User: The target is the ferritin-like metal-binding protein YciE from Cellulophaga.

Target sequence: MKHLTHLLEYQVKDLLDIELQLLQILPKIIFCAKDKYLLKLLHLHLQETTIQSIKIGQVGQVLEILHTTKTSEVMTSLIKQITLFLNKDIKSELKDAGIIAELQKIEYYKIACYDTALSYAKELKLTSITSLLNDTLNQVYEINESLTDLAENHMNKKAANKY

Starting minibinder: DEDELEEFLDEQEEEVKKELKEAEKEAKNSSSPSKKRSKFFLIYVLRKLLDIIKELKEMFEEMKDEDDDDDDDE

Co-folded model of the target and the binder:
């Protein structure tokens, strides 16, 4: 369907911008984080986001997308929020816990966008694109689950116990 | 972990450079104007990734140099 293909292209351009904006802020997030387990997760997240950006580039190539750039306004707002949070003068344990919370907002937004693109690609029966998007979506679920585990089993307790 | 991330960044830079050269070559050799233009999407992504990887490597090099240079550049 011609109209559904245009919606898929719109989502792919949006996803590329989301991933590139995330890549650009991750070094600053890593620099601000202090907890060893959080830093290890952030390093993995940087590695996975790099791979995700390449996969979105491959999806765009398969779709033969002719125009490369689009700004994700929602992602721009989320980046602004985490940037303002990183600049707060607060205890490192609270900052580390808040970093996880802000990143999870971004990851849940990515899940929504990838789910939408995947549903379009499935309806269009675009098997190679479906495979690339599904692999990427699974990685996003895994990192978000790791962020949740770190928050619930370590970071929030660490931040609370300093009182 | 810093050693593992540095190795990853070096490997990714090499892989991205290789993929970029291949994509640029394919774009020049493509017989279809539409397919030639569509490769620019991947080329754009790969160039942005190289810029980001270089910036991240510079950030980690600055962290390593703190003890050697009495660095107060922040």
């Amino acid at each position: 369907m011609k109209h559904l293909t245009h919606l898929l292209e719109y989502q792919v351009k949006d996803l590329l911008d989301i991933e590139l904006q995330l890549l650009q802020i991750l070094p600053k997030i890593i620099f601000c984080a202090k907890d060893k387990y959080l830093l290890k997760l952030l390093h993995l997240h940087l590695q996975e986001t790099t791979i995700q950006s390449i996969k979105i580039g491959q999806v765009g190539q398969v779709l033969e997308i002719l125009h490369t750039t689009k700004t994700s306004e929602v992602m721009t707002s989320l980046i602004k929020q985490i940037t303002l949070f990183l600049n707060k003068d607060i205890k490192s344990e609270l900052k580390d816990a808040g970093i996880i919370a802000e990143l999870q907002k971004i990851e849940y937004y990515k899940i929504a966008c990838y789910d939408t693109a995947l549903s379009y690609a499935k309806e269009l029966k675009l098997t190679s694109i479906t495979s690339l998007l599904n692999d990427t979506l699974n990685q996003v679920y895994e990192i978000n689950e790791s962020l949740t585990d770190l928050a619930e089993n370590h970071m929030n307790k660490k931040a609370a116990n300093k009182y | 972990d810093e050693d593992e991330l540095e190795e990853f960044l070096d490997e990714q830079e090499e892989e991205v450079k290789k993929e970029l050269k291949e994509a640029e070559k394919e774009a020049k050799n493509s017989s279809s104007p539409s397919k030639k233009r569509s490769k620019f999407f991947l080329i754009y992504v790969l160039r942005k990734l190289l810029d980001i990887i270089k910036e991240l490597k510079e950030m980690f090099e600055e962290m390593k140099d703190e003890d050697d240079d009495d660095d107060d550049d922040e």

Expert: All structures and binding outcomes here come from computation, not from experimental measurement.

User: The first candidate is L5I+L42Y. Binder Leu5 rests against the target's His43 and Leu46, and Leu42 against its Gly57 and Gln61. What happens?

Expert: The calculation favors it over the start, and both mutations are carried forward. Ile5 meets target Ile30 and His43, while Tyr42 keeps the leucine's partners and adds Gln58. The larger ring may cover the target helix better, though neither mutation is tested alone.

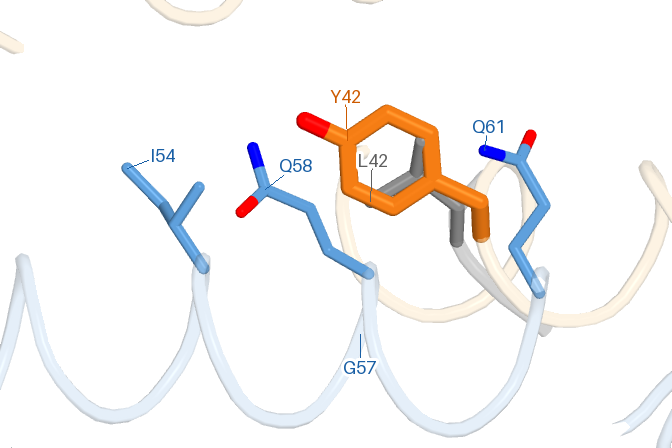
L42Y in close-up near Gly57, Gln58 and Gln61, with the old side chain gray, the new one orange and target residues blue. The close-ups each come from a single predicted structure, whose polar contacts are dashed; the description keeps to bonds found in a majority of the models.

User: What about F8N+I52H? Binder Phe8 lies against target Gln47, and Ile52 against Leu20, Leu23 and Gln24.

Expert: It comes out behind the best design so far in the prediction and is dropped. Asn8 only grazes Gln47, and both His52 and binder Leu49 lose target Leu20. Trading two hydrophobic side chains for polar ones probably buries less nonpolar surface.

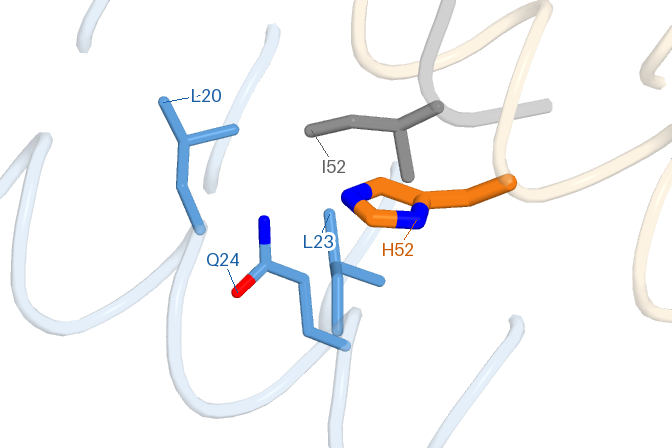
I52H beside target Leu20, Leu23 and Gln24.

User: And M59Q, where the binder's methionine just brushes target Pro27?

Expert: This is predicted to be neutral, so Met59 stays. Gln59 sits more closely against Pro27, and binder Ile5 reaches target Leu46, but neither contact brings a computed advantage.

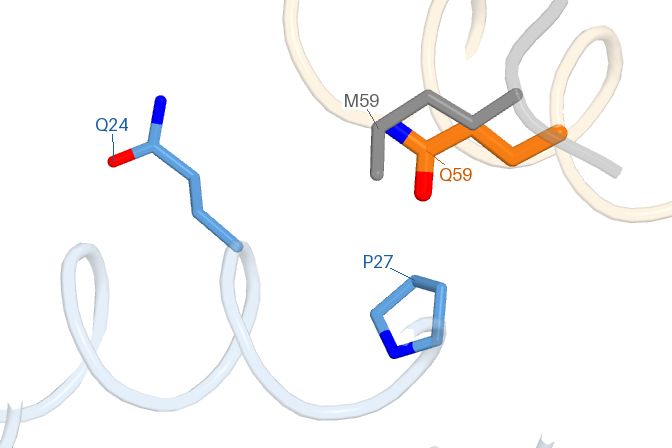
M59Q with target Gln24 and Pro27.

User: How does Y44F+I52P fare? Binder Tyr44 skims target Leu16, and Ile52 contacts Leu20, Leu23 and Gln24.

Expert: The calculation strongly disfavors it, and it is discarded. The binder cannot be placed reliably, so there are no new contacts to interpret. Proline is the likelier cause, since it would break backbone hydrogen bonding within the binder's second helix.

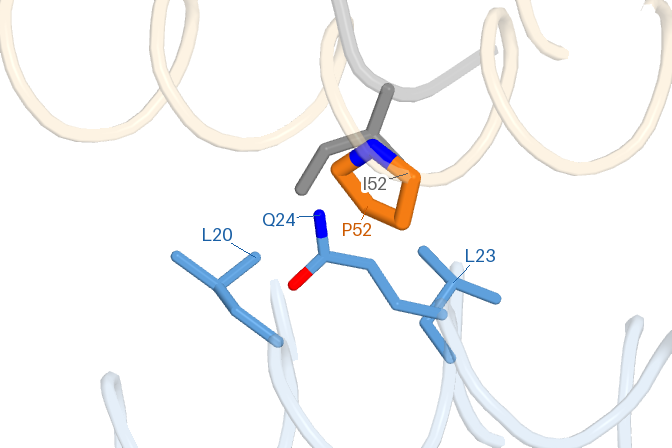
I52P laid onto the earlier design's pose, near target Leu20, Leu23 and Gln24.

User: Binder Ser38 sits against Glu64 in a target loop. What does S38G do?

Expert: The modelled interaction gets stronger, making this the best design so far. Gly38 only lightly touches target Gly60, Gln61, Glu64 and Ile65, but binder Ser34 now hydrogen-bonds to Glu64, and Arg37 to its backbone. Removing the side chain seems to let the helix settle closer to the loop.

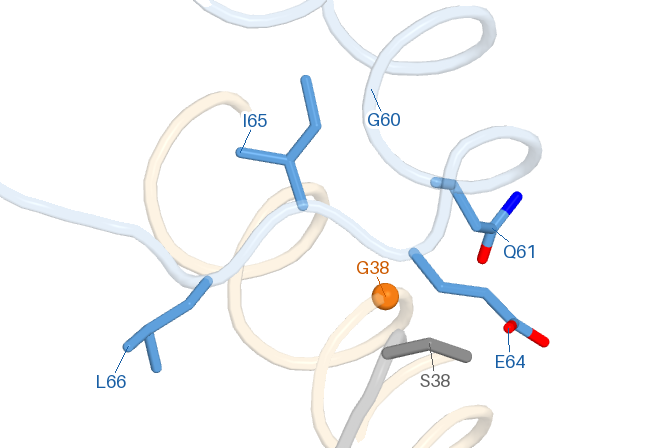
S38G amid target Gly60, Gln61, Glu64, Ile65 and Leu66.

User: What of E55Q? The binder's glutamate has only a glancing contact with target Gln24.

Expert: The score is essentially level, and Glu55 stays. Gln55 is just as marginal against Gln24, which suggests the charge matters little here.

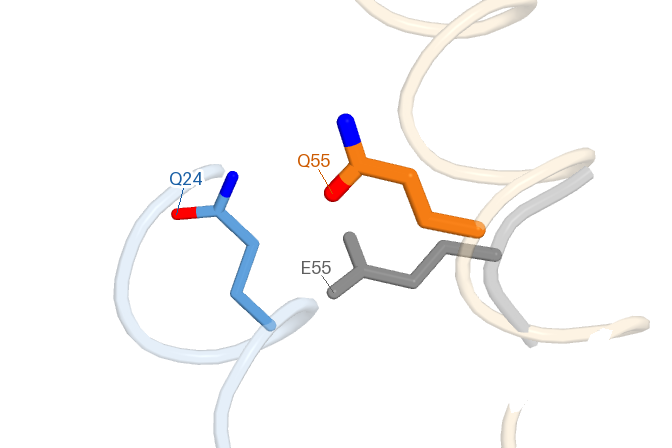
E55Q next to target Gln24.

User: And E2Q, where the binder's glutamate grazes target His43?

Expert: The prediction hardly moves, so it is not kept. Gln2 also just skims His43, probably too peripheral a contact to matter.

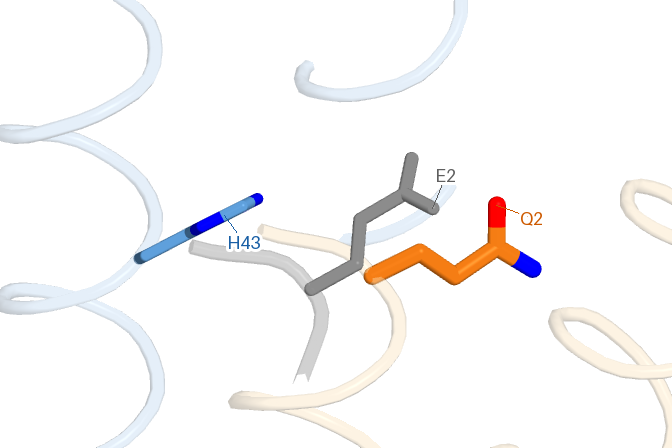
E2Q beside target His43.

User: Next is F41S. Binder Phe41 nestles among target Leu16, Gly57, Gly60, Ile65 and His67.

Expert: It is far inferior by the score and is dropped. Ser41 touches Leu66 and hydrogen-bonds to the backbone of Ile65, Leu66 and His67, but the ring's packing is gone. Binder Arg37 and Lys39 also lose their hydrogen bonds to the target. The new polar contacts apparently cannot replace a large hydrophobic anchor.

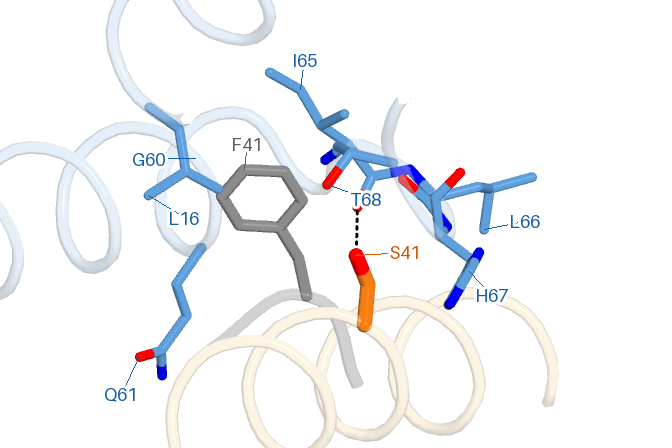
F41S with target Leu16, Gly60, Ile65, Leu66 and His67.

User: What about D1M+R37A? Binder Asp1 brushes target His43, while Arg37 hydrogen-bonds to the Glu64 backbone and touches Ile65 and Leu66.

Expert: The pair is predicted to be neutral and is set aside. Met1 rests on His43, and Ala37 retains only Leu66. Either the arginine's extra contacts are worth little or the methionine offsets their loss.

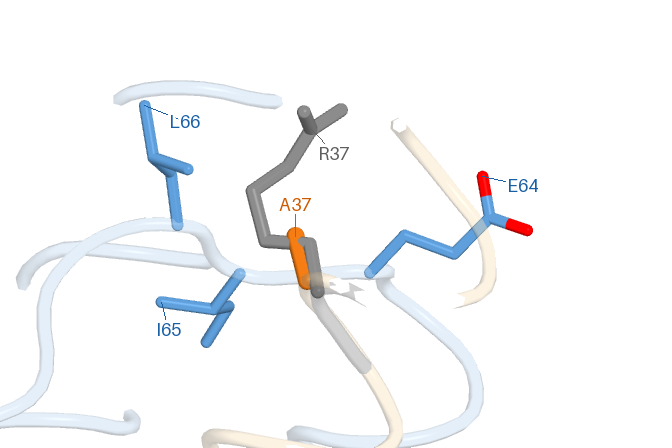
R37A near target Glu64, Ile65 and Leu66.

User: How does F41L do, with leucine replacing the ring that meets target Leu16, Gly57, Gly60, Ile65 and His67?

Expert: The modelled interaction gets much weaker, so Phe41 stays. Leu41 holds only Ile65, while binder Arg37 loses target Glu64 and Ile65, and Tyr44 loses Leu16. Hydrophobicity alone seems insufficient, as both leucine and serine lack the ring's breadth.

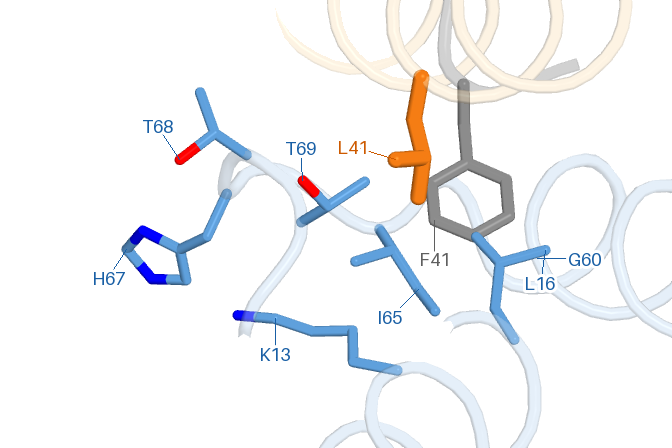
F41L among target Leu16, Gly60, Ile65 and His67.

User: And S34R+Y44S? Binder Ser34 hydrogen-bonds to target Glu64, and Tyr44 leans on Leu16 and His67.

Expert: The calculation has no real preference, and neither mutation is kept. Arg34 forms a salt bridge with Glu64, while Ser44 hydrogen-bonds to His67 but gives up Leu16. Both positions may be tolerant, or a gain may cancel a loss.

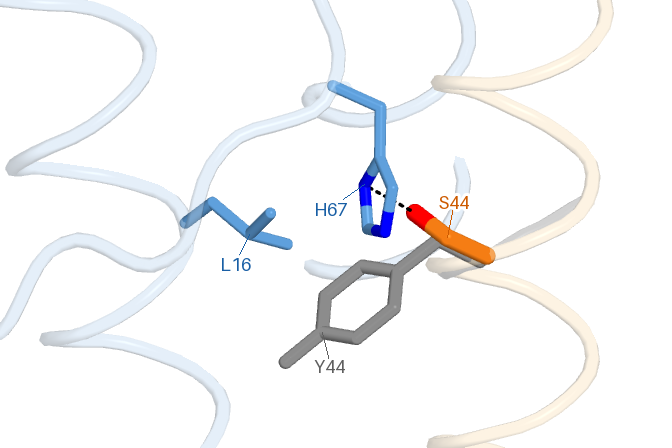
Y44S with target Leu16 and His67.

User: What comes of E2M+M63F? Binder Glu2 skims target His43, and Met63 lies against Phe31.

Expert: It draws level in the prediction, leaving the best design so far unchanged. Met2 stays marginal at His43, and Phe63 contacts Phe31 as the methionine does, so the ring finds no new partner.

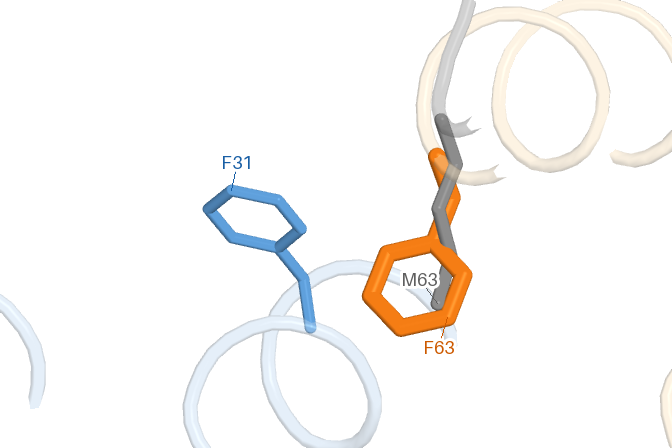
M63F beside target Phe31.

User: Consider G38N+K39E+K48S. Binder Gly38 lightly touches target Gly60, Gln61, Glu64 and Ile65, Lys39 hydrogen-bonds to Gln61, and Lys48 rests on Leu20.

Expert: This is predicted to be deleterious and is discarded. Asn38 grazes target His67, Glu39 makes a backbone-to-backbone hydrogen bond with it, and Ser48 keeps little contact with Leu20. The hydrogen bonds to Glu64 vanish. Crowding at binder position 38 could explain the shift along the loop, but the three effects cannot be separated.

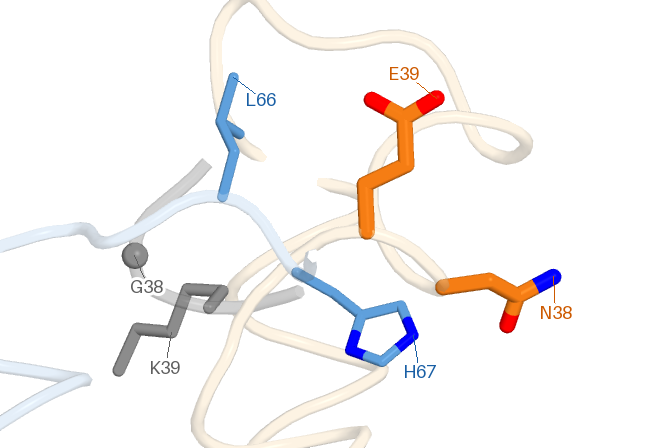
G38N+K39E near target Leu66 and His67, with the old binder laid onto the new pose.

User: What about G38S+F41L? Binder Gly38 sits lightly by target Gly60, Gln61, Glu64 and Ile65, and Phe41 spans Leu16, Gly57, Gly60, Ile65 and His67.

Expert: It falls far behind in the prediction and is dropped. Ser38 meets Glu64, and Leu41 reaches only Leu16 and Ile65. F41L alone already carries a large computed penalty, and restoring the serine does not rescue it.

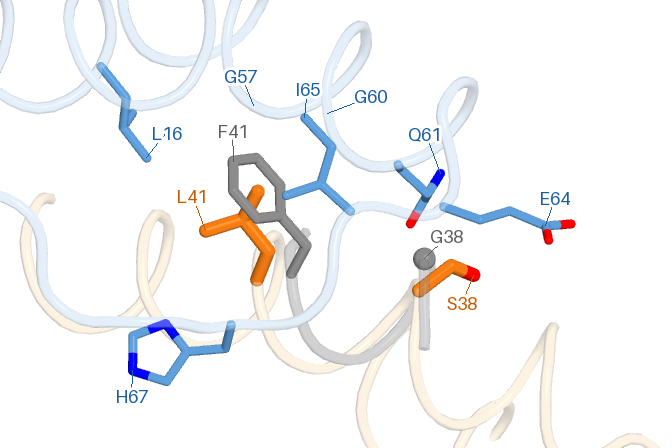
G38S+F41L with target Leu16, Gly57, Gly60, Glu64 and Ile65.

User: And R37A+K39L? Binder Arg37 bonds to the target's Glu64 backbone and touches Ile65 and Leu66, while Lys39 lies along Gln61 and hydrogen-bonds to it.

Expert: Superior by the score, this becomes the best design so far. Ala37 keeps Leu66 and Leu39 rests against Gln61, with both hydrogen bonds gone. Since R37A is neutral alongside D1M, the leucine may be responsible, perhaps by covering Gln61 without burying a charge, but it is never tested alone.

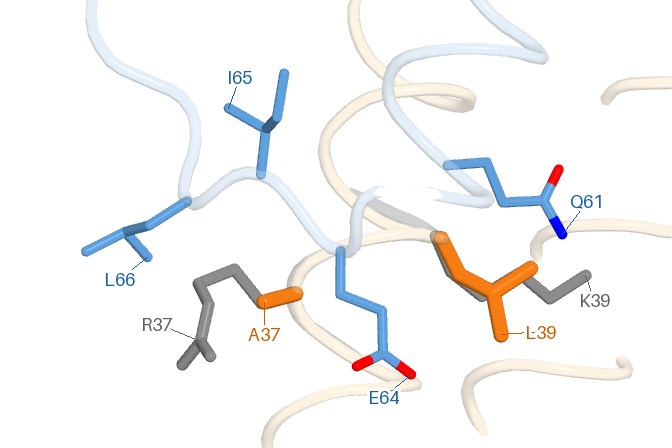
R37A+K39L near target Gln61, Glu64, Ile65 and Leu66.

User: How does V45E+L56Y+E66K fare? Binder Val45 contacts target Leu16 and Gly57, Leu56 contacts Pro27, and Glu66 brushes Phe31.

Expert: It is heavily disfavored by the calculation and is not kept. Glu45 touches Leu16 and hydrogen-bonds to Ser53, Tyr56 meets Pro27, Ile30 and Leu46 and hydrogen-bonds to His43, and Lys66 rests on Phe31. However, binder Phe60 loses target Ile30 and Leu46, and Leu49 loses Ser53. The tyrosine may displace Phe60, and a charge beside Leu16 may be costly to bury.

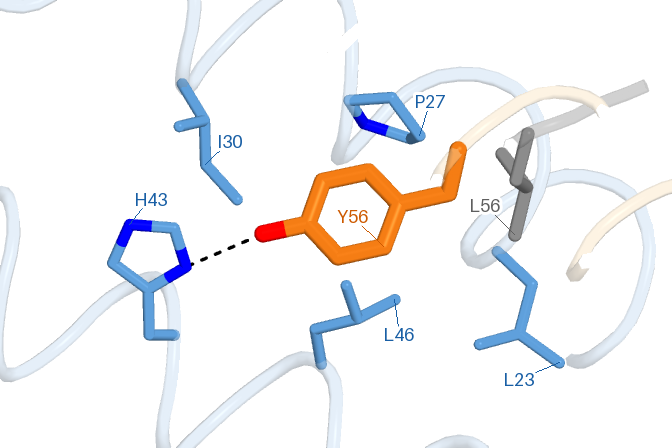
L56Y among target Leu23, Pro27, Ile30, His43 and Leu46.

User: What about E2Y+L20I+V45A? Binder Glu2 grazes target His43, the binder's own Leu20 has no lasting target contact, and Val45 touches target Leu16 and Gly57.

Expert: The combination is predicted to be beneficial, and all three mutations are kept. Tyr2 skims target Ile30, Ile20 remains off the interface, and Ala45 retains Leu16. Binder Phe41 exchanges target His67 for Lys13, and Glu55 gains a hydrogen bond to Gln24. A smaller residue at binder position 45 may allow a closer fit, though its effect is not isolated.

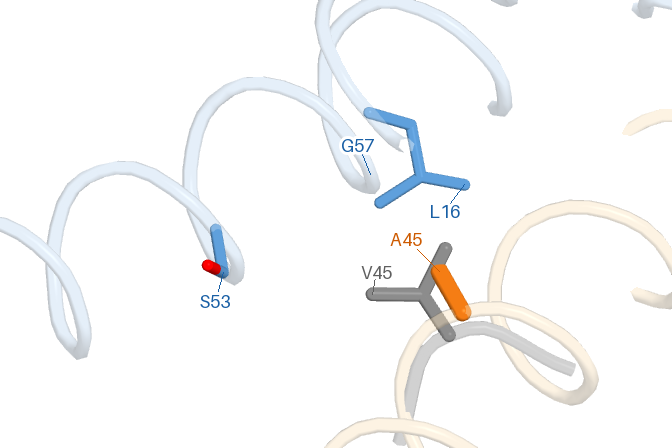
V45A with target Leu16, Ser53 and Gly57.

User: Which design is best overall?

Expert: That last candidate, carrying E2Y+L5I+L20I+R37A+S38G+K39L+L42Y+V45A. It is far superior to the start by the score, and its interface is predicted with confidence.

Final sequence: DYDEIEEFLDEQEEEVKKEIKEAEKEAKNSSSPSKKAGLFFYIYALRKLLDIIKELKEMFEEMKDEDDDDDDDE

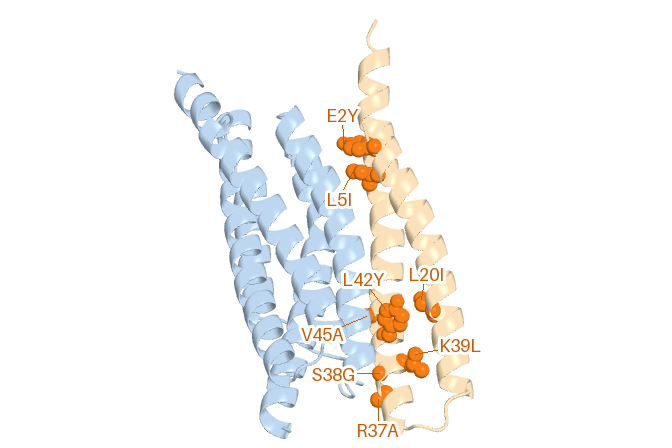
The whole final complex, with the target pale blue, the binder pale orange and side chains that differ from the start as orange spheres.

User: What does this target want from a binder?

Expert: The predictions favor a largely hydrophobic helical face. The clearest requirements are binder Phe41, whose broad ring spans target Lys13, Leu16, Gly60 and Ile65, and Gly38, which leaves room for the Glu64 loop.

Evidence from combined mutations supports binder Tyr42 and Leu39 over target Gln61, a small Ala45 by Leu16, an aliphatic Ile52 against Leu20, Leu23 and Gln24, and Phe8 against Gln47, Thr50 and Ile51. Binder Leu49, Leu56 and Phe60 complete the face, covering target Ile54, Pro27, Ile30 and Leu46. Binder positions 2, 55, 59 and 63 appear more forgiving.

The predictions argue against shrinking Phe41 and, less directly, against proline within the binding helix, a charge at position 45 or extra bulk at 56. Above all, they do not favor giving up well-fitted hydrophobic contacts in exchange for hydrogen bonds.